Our target was bL21, a protein of the large ribosomal subunit from Deinococcus geothermalis. The site lay mostly along its strands, where hydrophobic side chains sit among polar ones, with neighbouring loops at the edges. The binder was an antibody Fv, numbered sequentially along each chain.

Here is the target: MFAIIQSGGKQYRVQEGDVVRVETLKGEAGDKLELKPILVGGNDTLLGDEAARFTVNAEIVEHGLGKKIYIRKYKSGIQYRRRNGHRQPYTAIRITSIA

And here is the starting antibody: VH: EVQLVQSGAEVKKPGESLKISCRGSGYDIEGYFMGWVRQMPGKGLEWMGIILDIADFIRYSPSFQGQVTISADKSINTAYLQWSSLKASDTAMYYCARLDFDEEYYLLKTDYWGQGTLVTVSS VL: DIQMTQSPSSLSASVGDRVTITCRASQSISNYLNWYQQKPGKTPKLLIYAASRLQSGVPSRFSGSGSGTDFTLTISSLQPEDFATYYCQQAGLSFPLSFGQGTKVEIK

Folding the sequences together gives this model.
């Protein structure tokens, strides 16, 4: 069984036990979240009022930085090209239940 | 900025196949509902179907079930509408549209439209 | 399956008139209803969502009401730029997201 949730304007596919990186949220590790699913999938697909009866429970695990974007470097050449790496901030949440 | 750019106009004959595209930019299409809408010349809007790629979810209007195939390719951020065998009655404008989920009111609302793809099917 | 029926199919009105368009769902859709405006040669524009909520940037002369099966779009004082076709749409996640057949508003 999985659910589709929205966080920070983005949709995520989640299952119980997953750790998902979402757009930054306020709070500390251990803080509880209740999310209303858009869709609940499995043997049947539940939408609308049927999906709205479910709650996706989660807790904040950590806040961190994502993938680094790399820029080409030419050290011994005619030109030197560099940009500092950039990482997107995130909040990791653990899905504790879908019920 | 969010944009939906559709493939160009098509002139086809009955029986030919066709796959038209809708490329998203400024966002990842796999995480949003994408709808397809037909508008026959001089007629109203008709909902054809919807996809949410991350959920492996596709739903067709009953009138279009079995008539078209909706798909997406996340690697090139593109959604598709496809016919295996066109009919003259498929002559229409076809729009892709991104639907935003409104958490407060628990509904879908269209926030961006593609420019449309005119498909003309004639002998 | 949810069908949406609009009335009237077309109407003519003068600038300044109050215009009312109705939309009926074949079964209850709560308040899961959107209204769109489409001008000739243009993509549709969302006016009203959730039956009665005005979309950002839409003039306040537009309003929506209703719930369940019967819905109304009202233009309190028709302006020349309101010449268009108007569509209701079922917007709930129960699908289909059916449109009404449209109401063409013509200026006298």
């Amino acid at each position: 069984m999985f659910a589709i949730i929205q966080s920070g304007g983005k949709q995520y596919r989640v299952q119980e036990g997953d750790v998902v990186r979402v757009e930054t949220l306020k709070g500390e590790a251990g803080d509880k979240l209740e999310l209303k699913p858009i869709l609940v999938g499995g043997n049947d697909t539940l939408l609308g009022d049927e999906a709205a009866r479910f709650t996706v429970n989660a807790e904040i695990v950590e806040h961190g930085l994502g993938k680094k974007i790399y820029i080409r470097k030419y050290k011994s050449g005619i030109q030197y090209r560099r940009r500092n790496g950039h990482r997107q901030p995130y909040t990791a949440i653990r899905i504790t239940s879908i019920a | 900025e969010v944009q939906l750019v559709q493939s160009g106009a098509e002139v086809k004959k009955p029986g030919e196949s066709l796959k038209i595209s809708c490329r998203g930019s400024g966002y990842d299409i796999e995480g949003y509902f994408m709808g397809w809408v037909r508008q026959m010349p001089g007629k109203g809007l008709e909902w054809m179907g919807i996809i949410l790629d991350i959920a492996d979810f596709i739903r067709y209007s009953p009138s279009f079930q079995g008539q078209v195939t909706i798909s997406a390719d996340k690697s090139i951020n593109t959604a598709y509408l496809q016919w295996s065998s066109l009919k003259a009655s498929d002559t229409a404008m076809y729009y892709c549209a991104r639907l935003d989920f409104d958490e407060e009111y628990y509904l879908l609302k269209t926030d961006y439209w593609g420019q449309g793809t005119l498909v003309t099917v004639s002998s | 399956d949810i069908q949406m029926t609009q009335s009237p199919s077309s109407l003519s009105a003068s600038v300044g008139d109050r215009v009312t368009i109705t939309c009926r769902a074949s079964q209850s859709i709560s308040n899961y209803l959107n209204w769109y405006q489409q001008k000739p040669g243009k993509t549709p524009k969302l006016l009203i969502y959730a039956a009665s909520r005005l979309q950002s940037g839409v003039p306040s002369r537009f309003s929506g009401s209703g719930s369940g099966t019967d819905f109304t779009l009202t233009i309190s004082s028709l302006q020349p730029e309101d010449f268009a076709t108007y569509y209701c749409q079922q917007a709930g996640l129960s699908f289909p997201l059916s449109f009404g057949q449209g109401t063409k508003v013509e200026i006298k």

Every structure and every change in binding came from computation, and nothing was measured. I'll label antibody residues heavy or light, so any residue without that label belongs to the target.

At the outset, heavy CDR-H2 covered the target's Ile4, Leu39 and Leu47, with heavy Asp56 forming a salt bridge to Arg13. CDR-H3 stretched from Gln6 to Gly48, CDR-H1 touched Gly9 and Ile38, and CDR-L3 met Ile38, Leu47 and Gly48. Each round was built on the best design so far, which I'll call the baseline.

We began with light S94T, and with it introduced, predicted binding stayed about the same. Neither serine nor threonine made steady contact from this CDR-L3 position, so the extra methyl group presumably had nothing to work with. The baseline stood.

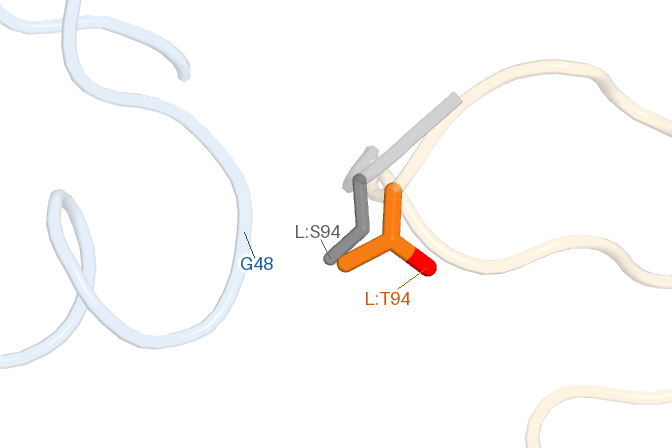
Light S94T near the target's Gly48, with the old side chain gray, the new one orange and the target blue. The close-ups each come from a single predicted structure, whose polar contacts are dashed; a bond that most other predictions lack is treated as absent in the text.

Once the binder acquired heavy Y106R, in CDR-H3, the complex was predicted to be more stable. The tyrosine had packed against Lys36, Gly48 and Ala52 and hydrogen-bonded to the backbones of Pro37 and Gly48. Arginine kept only the Lys36 packing and the Pro37 bond. It is a good donor to backbone carbonyls, but these thinner contacts didn't explain the gain. This became the baseline.

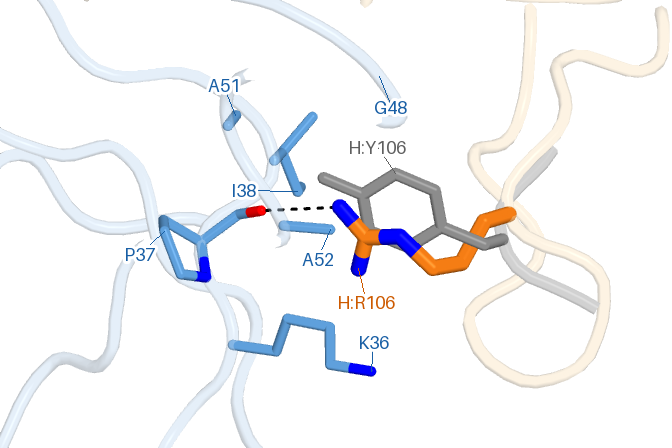
Heavy Y106R with the target's Lys36, Pro37, Gly48 and Ala52.

Next came heavy Y32R, F33V, I54T and F101L, which together severely compromised predicted affinity. The old residues had bonded to the backbones of Gly9, Arg13 and Gln6 and packed on Ile4, Tyr12 and Ile38. The variant could not be placed reliably. Removing three aromatic rings probably stripped away too much packing surface, though no single swap could be blamed. We kept the baseline.

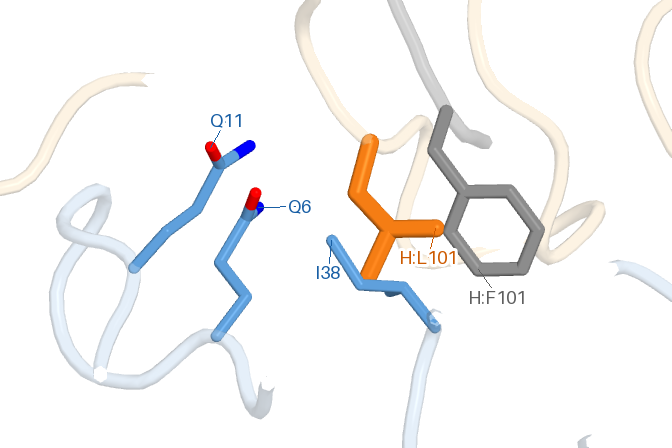
Heavy F101L with the target's Gln6, Gln11 and Ile38.

Round four combined heavy G31N, I58T, E103L and T110E, and predicted binding moved upward. In CDR-H1, glycine had only grazed Gln11, whereas heavy Asn31 bonded to its backbone through both main chain and side chain. Next door, heavy Tyr32 traded its Gly9 bond for packing on Gly9 and Lys10. Heavy Leu103 loosened the contact with Gln6, and heavy positions 58 and 110 made no steady contact. Pairing with the Gln11 strand was a plausible cause, though not an isolated one. All four swaps went forward.

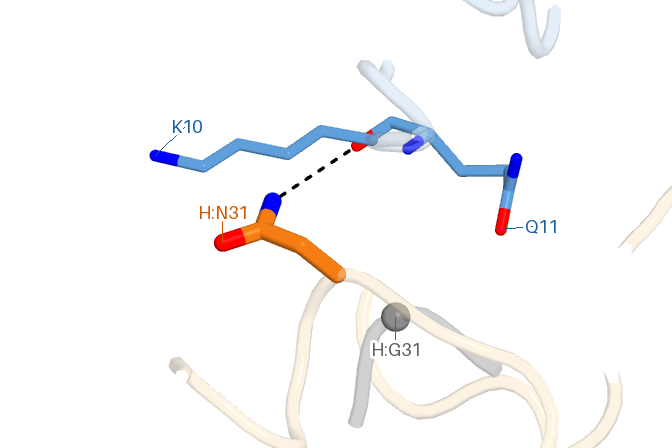
Heavy G31N with the target's Lys10 and Gln11.

Carrying heavy A55P and L103Q, the binder was expected to attach far less firmly. Heavy Gln103 gained a bond to the Gln6 backbone. But where heavy Ala55 had rested on Ile4, proline leaned on Arg13, and heavy Ile54 lost its packing on Ile4, Gln11 and Tyr12. The rigid proline may have bent CDR-H2 out of its fit. Neither swap was kept.

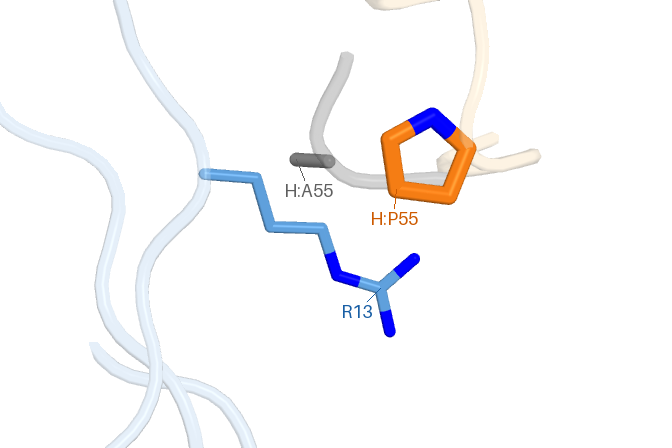
Heavy A55P with the target's Arg13, the old binder laid onto the new pose.

When heavy L52A and light F95W were introduced, predicted binding weakened sharply. The leucine had packed on Ile4 and the phenylalanine on Leu47, and afterwards no trustworthy pose emerged. Alanine may have left a gap, or tryptophan may have crowded its spot. The baseline held.

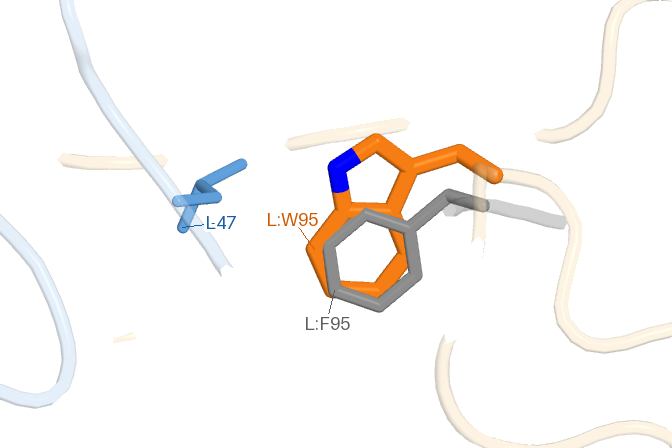
Light F95W with the target's Leu47, the variant laid onto the earlier pose.

With heavy I54W and F101M, the modelled complex was much less stable. Heavy Ile54 had fitted against Ile4, Gln11 and Tyr12 while its backbone bonded to Arg13, and heavy Phe101 had covered Gln6 and Ile38. The new arrangement was too uncertain to read. Perhaps tryptophan was too bulky, or flexible methionine a poor substitute for a flat ring. Both were dropped.

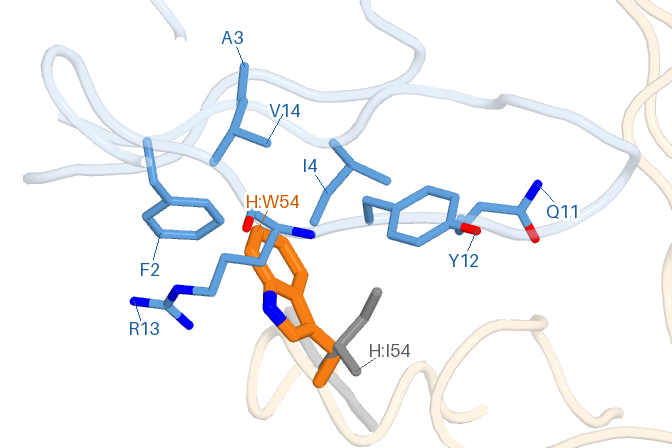
Heavy I54W with the target's Ile4, Gln11, Tyr12 and Arg13, the variant laid onto the earlier pose.

Heavy L52V and F57Q, both in CDR-H2, badly compromised predicted affinity. The shorter valine no longer reached Ile4. Heavy Phe57 had lain across Leu39, Thr45 and Leu47, while glutamine packed on Phe2 instead. The pose shifted and heavy Asn31 lost its main-chain pairing with Gln11, which suggested that this hydrophobic cover helped position the antibody. We stayed with the baseline.

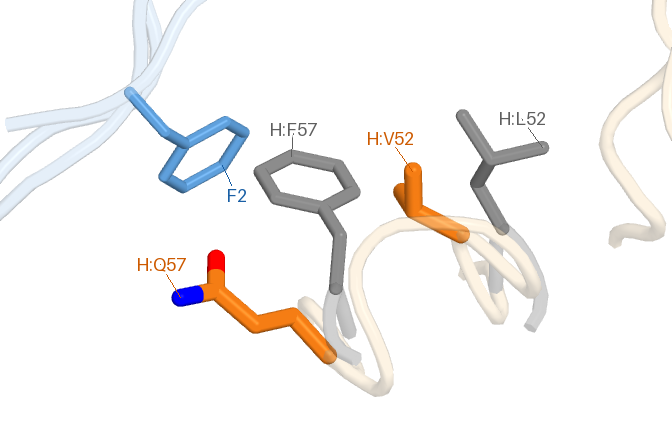
Heavy F57Q and L52V with the target's Phe2, the old binder laid onto the new pose.

For heavy Y32R with light F95L, the predicted direction was steeply downward. Light Leu95 still packed on Leu47. Heavy Arg32 bonded to the Gly9 backbone and packed on Gly9 and Gln11, giving up the tyrosine's contact with Lys10. Meanwhile, heavy Ile54 came away from Ile4 and Gln11. A positive charge near Lys10 may have been unwelcome, though the smaller light-chain residue could also have mattered. The baseline was unchanged.

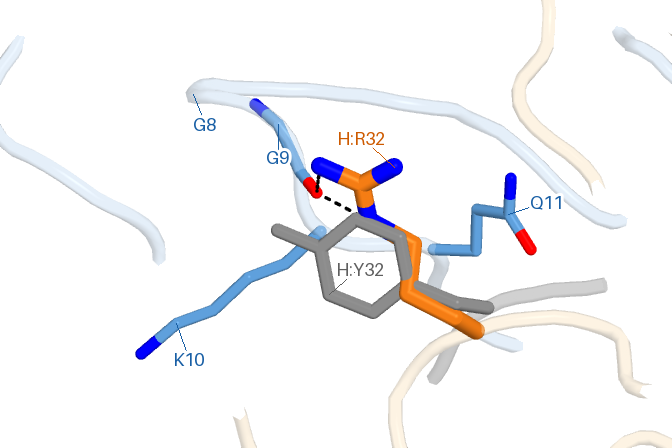
Heavy Y32R with the target's Gly9, Lys10 and Gln11.

Carrying heavy F33W and L103E, the binder was predicted to hold on more firmly. Heavy Phe33 had packed on Ile38, while tryptophan brushed Gln11, Ile38, Leu39 and Leu47. The restored heavy Glu103, like the leucine, only skimmed Gln6. Elsewhere, heavy Arg106 bonded to the Gly48 backbone, light Tyr32 bonded to Asp49, and light Leu93 packed on Leu47. The broader ring may have settled both chains, though it wasn't tested alone. This was our new baseline.

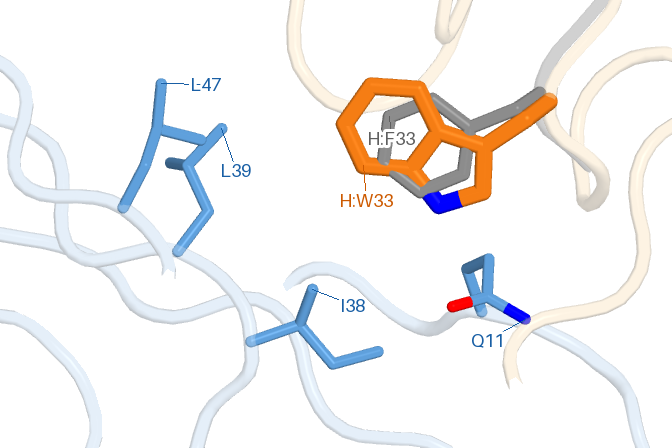
Heavy F33W with the target's Gln11, Ile38, Leu39 and Leu47.

With heavy R59M and light Y32F introduced, computed binding weakened. Methionine packed on Thr45, which arginine had hardly reached. In CDR-L1, phenylalanine lacked the hydroxyl for bonding to Asp49 and packed on Gly48 and Asp49 instead. Farther off, heavy Asn31 lost its bonds to Gln11. That may have been the real cost, but the local contacts didn't explain it. We carried neither forward.

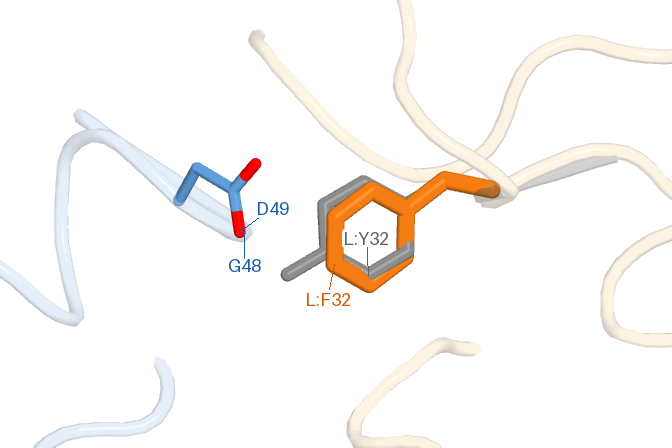
Light Y32F with the target's Gly48 and Asp49, the old binder laid onto the new pose.

Given heavy W33Y and R106V, the complex was expected to be far less stable. No dependable pose came back. Tyrosine offered less surface than tryptophan, and short, nonpolar valine has no side-chain donor for the Pro37 and Gly48 backbones, which heavy Arg106 had held. Either could have contributed, and the baseline remained.

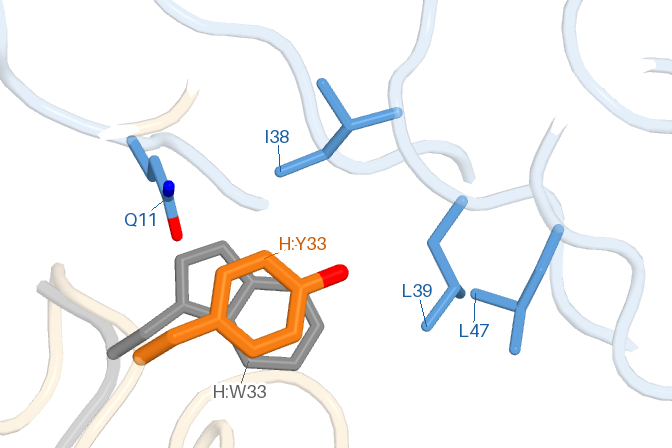
Heavy W33Y with the target's Gln11, Ile38, Leu39 and Leu47.

The set of heavy N31D, I54L, F57L and E110F cut predicted affinity drastically. Heavy Asp31 only grazed Lys10, without the former bonds to Gln11, and heavy Leu54 retained just a faint touch on Gln11. Heavy Leu57 left Leu39, Thr45 and Leu47 for Phe2 and Ile4, while heavy position 110 stayed out of contact. As with glutamine at heavy 57, the pose moved, hinting that the ring there was an anchor. The set was discarded.

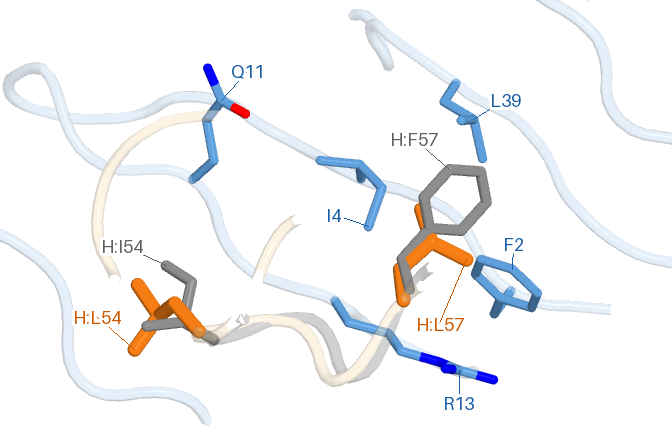
Heavy F57L and I54L with the target's Phe2, Ile4, Gln11 and Leu39, the old binder laid onto the new pose.

Light Y32I and L93Y sent predicted binding a long way downward. Isoleucine gave up the Asp49 bond and only brushed Gly48. Light Leu93 had packed on Leu47, but tyrosine merely skimmed Leu47, Gly48 and Asp49, and heavy Asn31 again let go of Gln11. The larger ring may have fitted poorly and disturbed the far side of the site. The baseline stood.

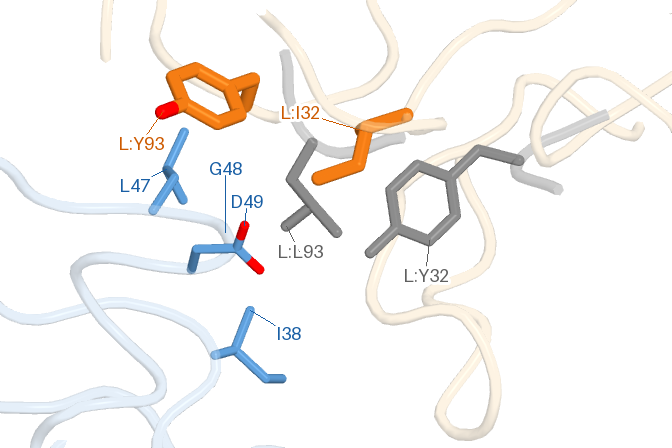
Light L93Y and Y32I with the target's Leu47, Gly48 and Asp49.

Bearing heavy N31T and D111A, the binder was modelled as attaching more firmly. Threonine kept the main-chain pairing with Gln11, without asparagine's additional bond or its Lys10 packing. Heavy position 111, in CDR-H3, had no steady contact before or after. So the contacts didn't account for the gain, although threonine's preference for strand geometry might have helped. Both swaps joined the baseline.

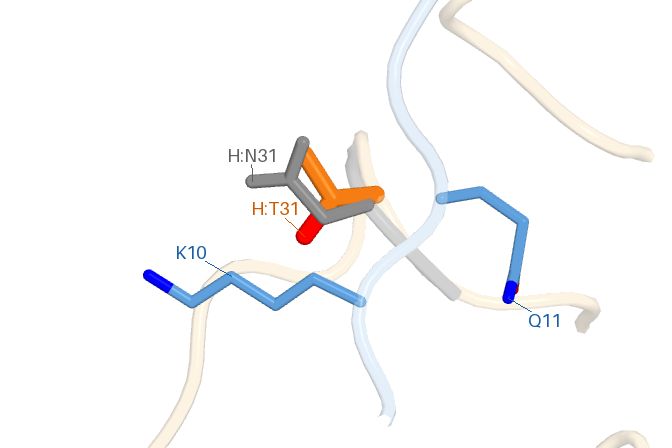
Heavy N31T with the target's Lys10 and Gln11.

When light Y32L was introduced alone, predicted binding stayed about the same. Leucine lost the tyrosine's bond and packing with Asp49, and heavy Arg106 lost its bond to Gly48. Those contacts therefore seemed dispensable, and losing the Asp49 bond was unlikely to explain the earlier setbacks. The baseline kept its tyrosine.

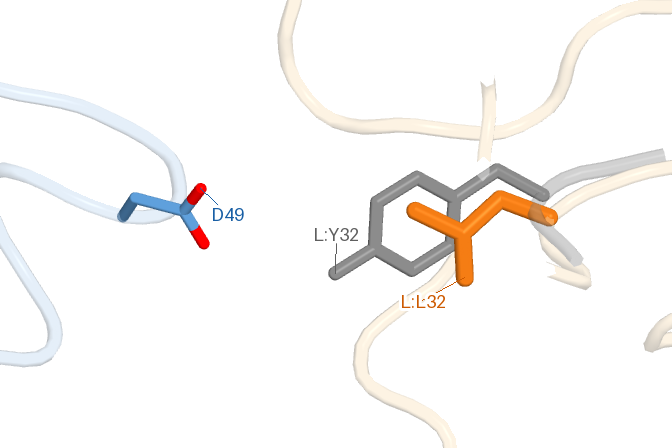
Light Y32L with the target's Asp49.

Once the binder acquired heavy T31N, Y32M, F101H and E103R, the computed complex was far less stable. Heavy Asn31 made no pairing with Gln11, and heavy Met32 left Gly9 and Lys10. Heavy His101 kept Ile38 but lost Gln6, where heavy Arg103 now packed. The pose shifted, costing heavy Ile54 its bond to Arg13. Since asparagine had served well before, the other swaps were likelier causes. None was kept.

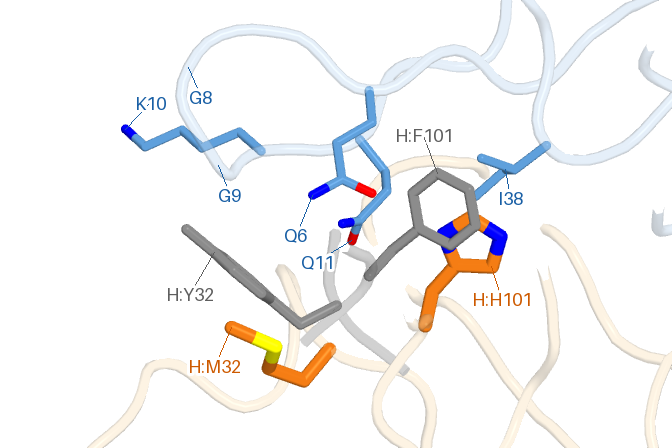
Heavy F101H and Y32M with the target's Gln6, Gly9, Lys10 and Ile38.

The best design overall was thus the one from round fifteen, differing from the start by heavy G31T, F33W, I58T, Y106R, T110E and D111A. Its predicted binding was far better, and its interface was modelled with confidence.

Here is its sequence: VH: EVQLVQSGAEVKKPGESLKISCRGSGYDIETYWMGWVRQMPGKGLEWMGIILDIADFTRYSPSFQGQVTISADKSINTAYLQWSSLKASDTAMYYCARLDFDEEYRLLKEAYWGQGTLVTVSS VL: DIQMTQSPSSLSASVGDRVTITCRASQSISNYLNWYQQKPGKTPKLLIYAASRLQSGVPSRFSGSGSGTDFTLTISSLQPEDFATYYCQQAGLSFPLSFGQGTKVEIK

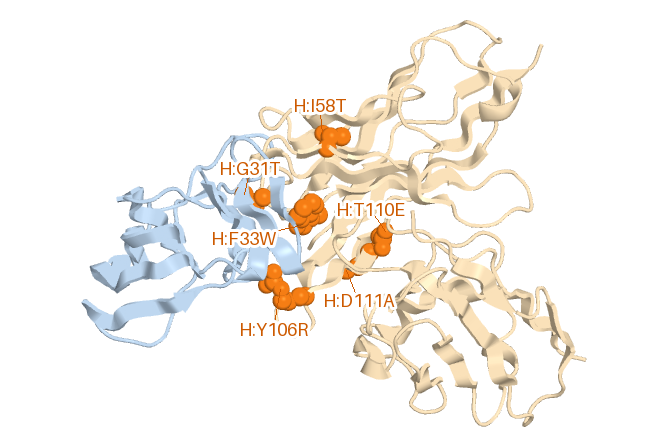
The whole final complex, target pale blue and binder pale orange, with side chains that differ from the start as orange spheres.

So what did this target want? The predictions favored well-fitted hydrophobic cover: heavy Leu52 and Ala55 on Ile4, heavy Phe57 across Leu39, Thr45 and Leu47, heavy Phe101 on Gln6 and Ile38, and light Leu93 and Phe95 on Leu47. They also favored aromatic rings in CDR-H1, with heavy Tyr32 over Gly9 and Lys10 and heavy Trp33 against Gln11.

Around that cover, they favored hydrogen bonds to the target's backbone, from a small polar residue at heavy 31 to Gln11, from heavy Ile54 to Arg13, and from arginine at heavy 106 to Pro37. The salt bridge from heavy Asp56 to Arg13 was present at both start and finish but was never tested by a swap. Light positions 32 and 94 each tolerated a substitution.

The predictions argued against shrinking the hydrophobic residues or making them polar, against extra bulk at heavy 54 or light 93, and against proline at heavy 55, arginine at heavy 32 or valine at heavy 106. Those warnings all came from combined swaps, so take them as leads about individual positions that still need testing.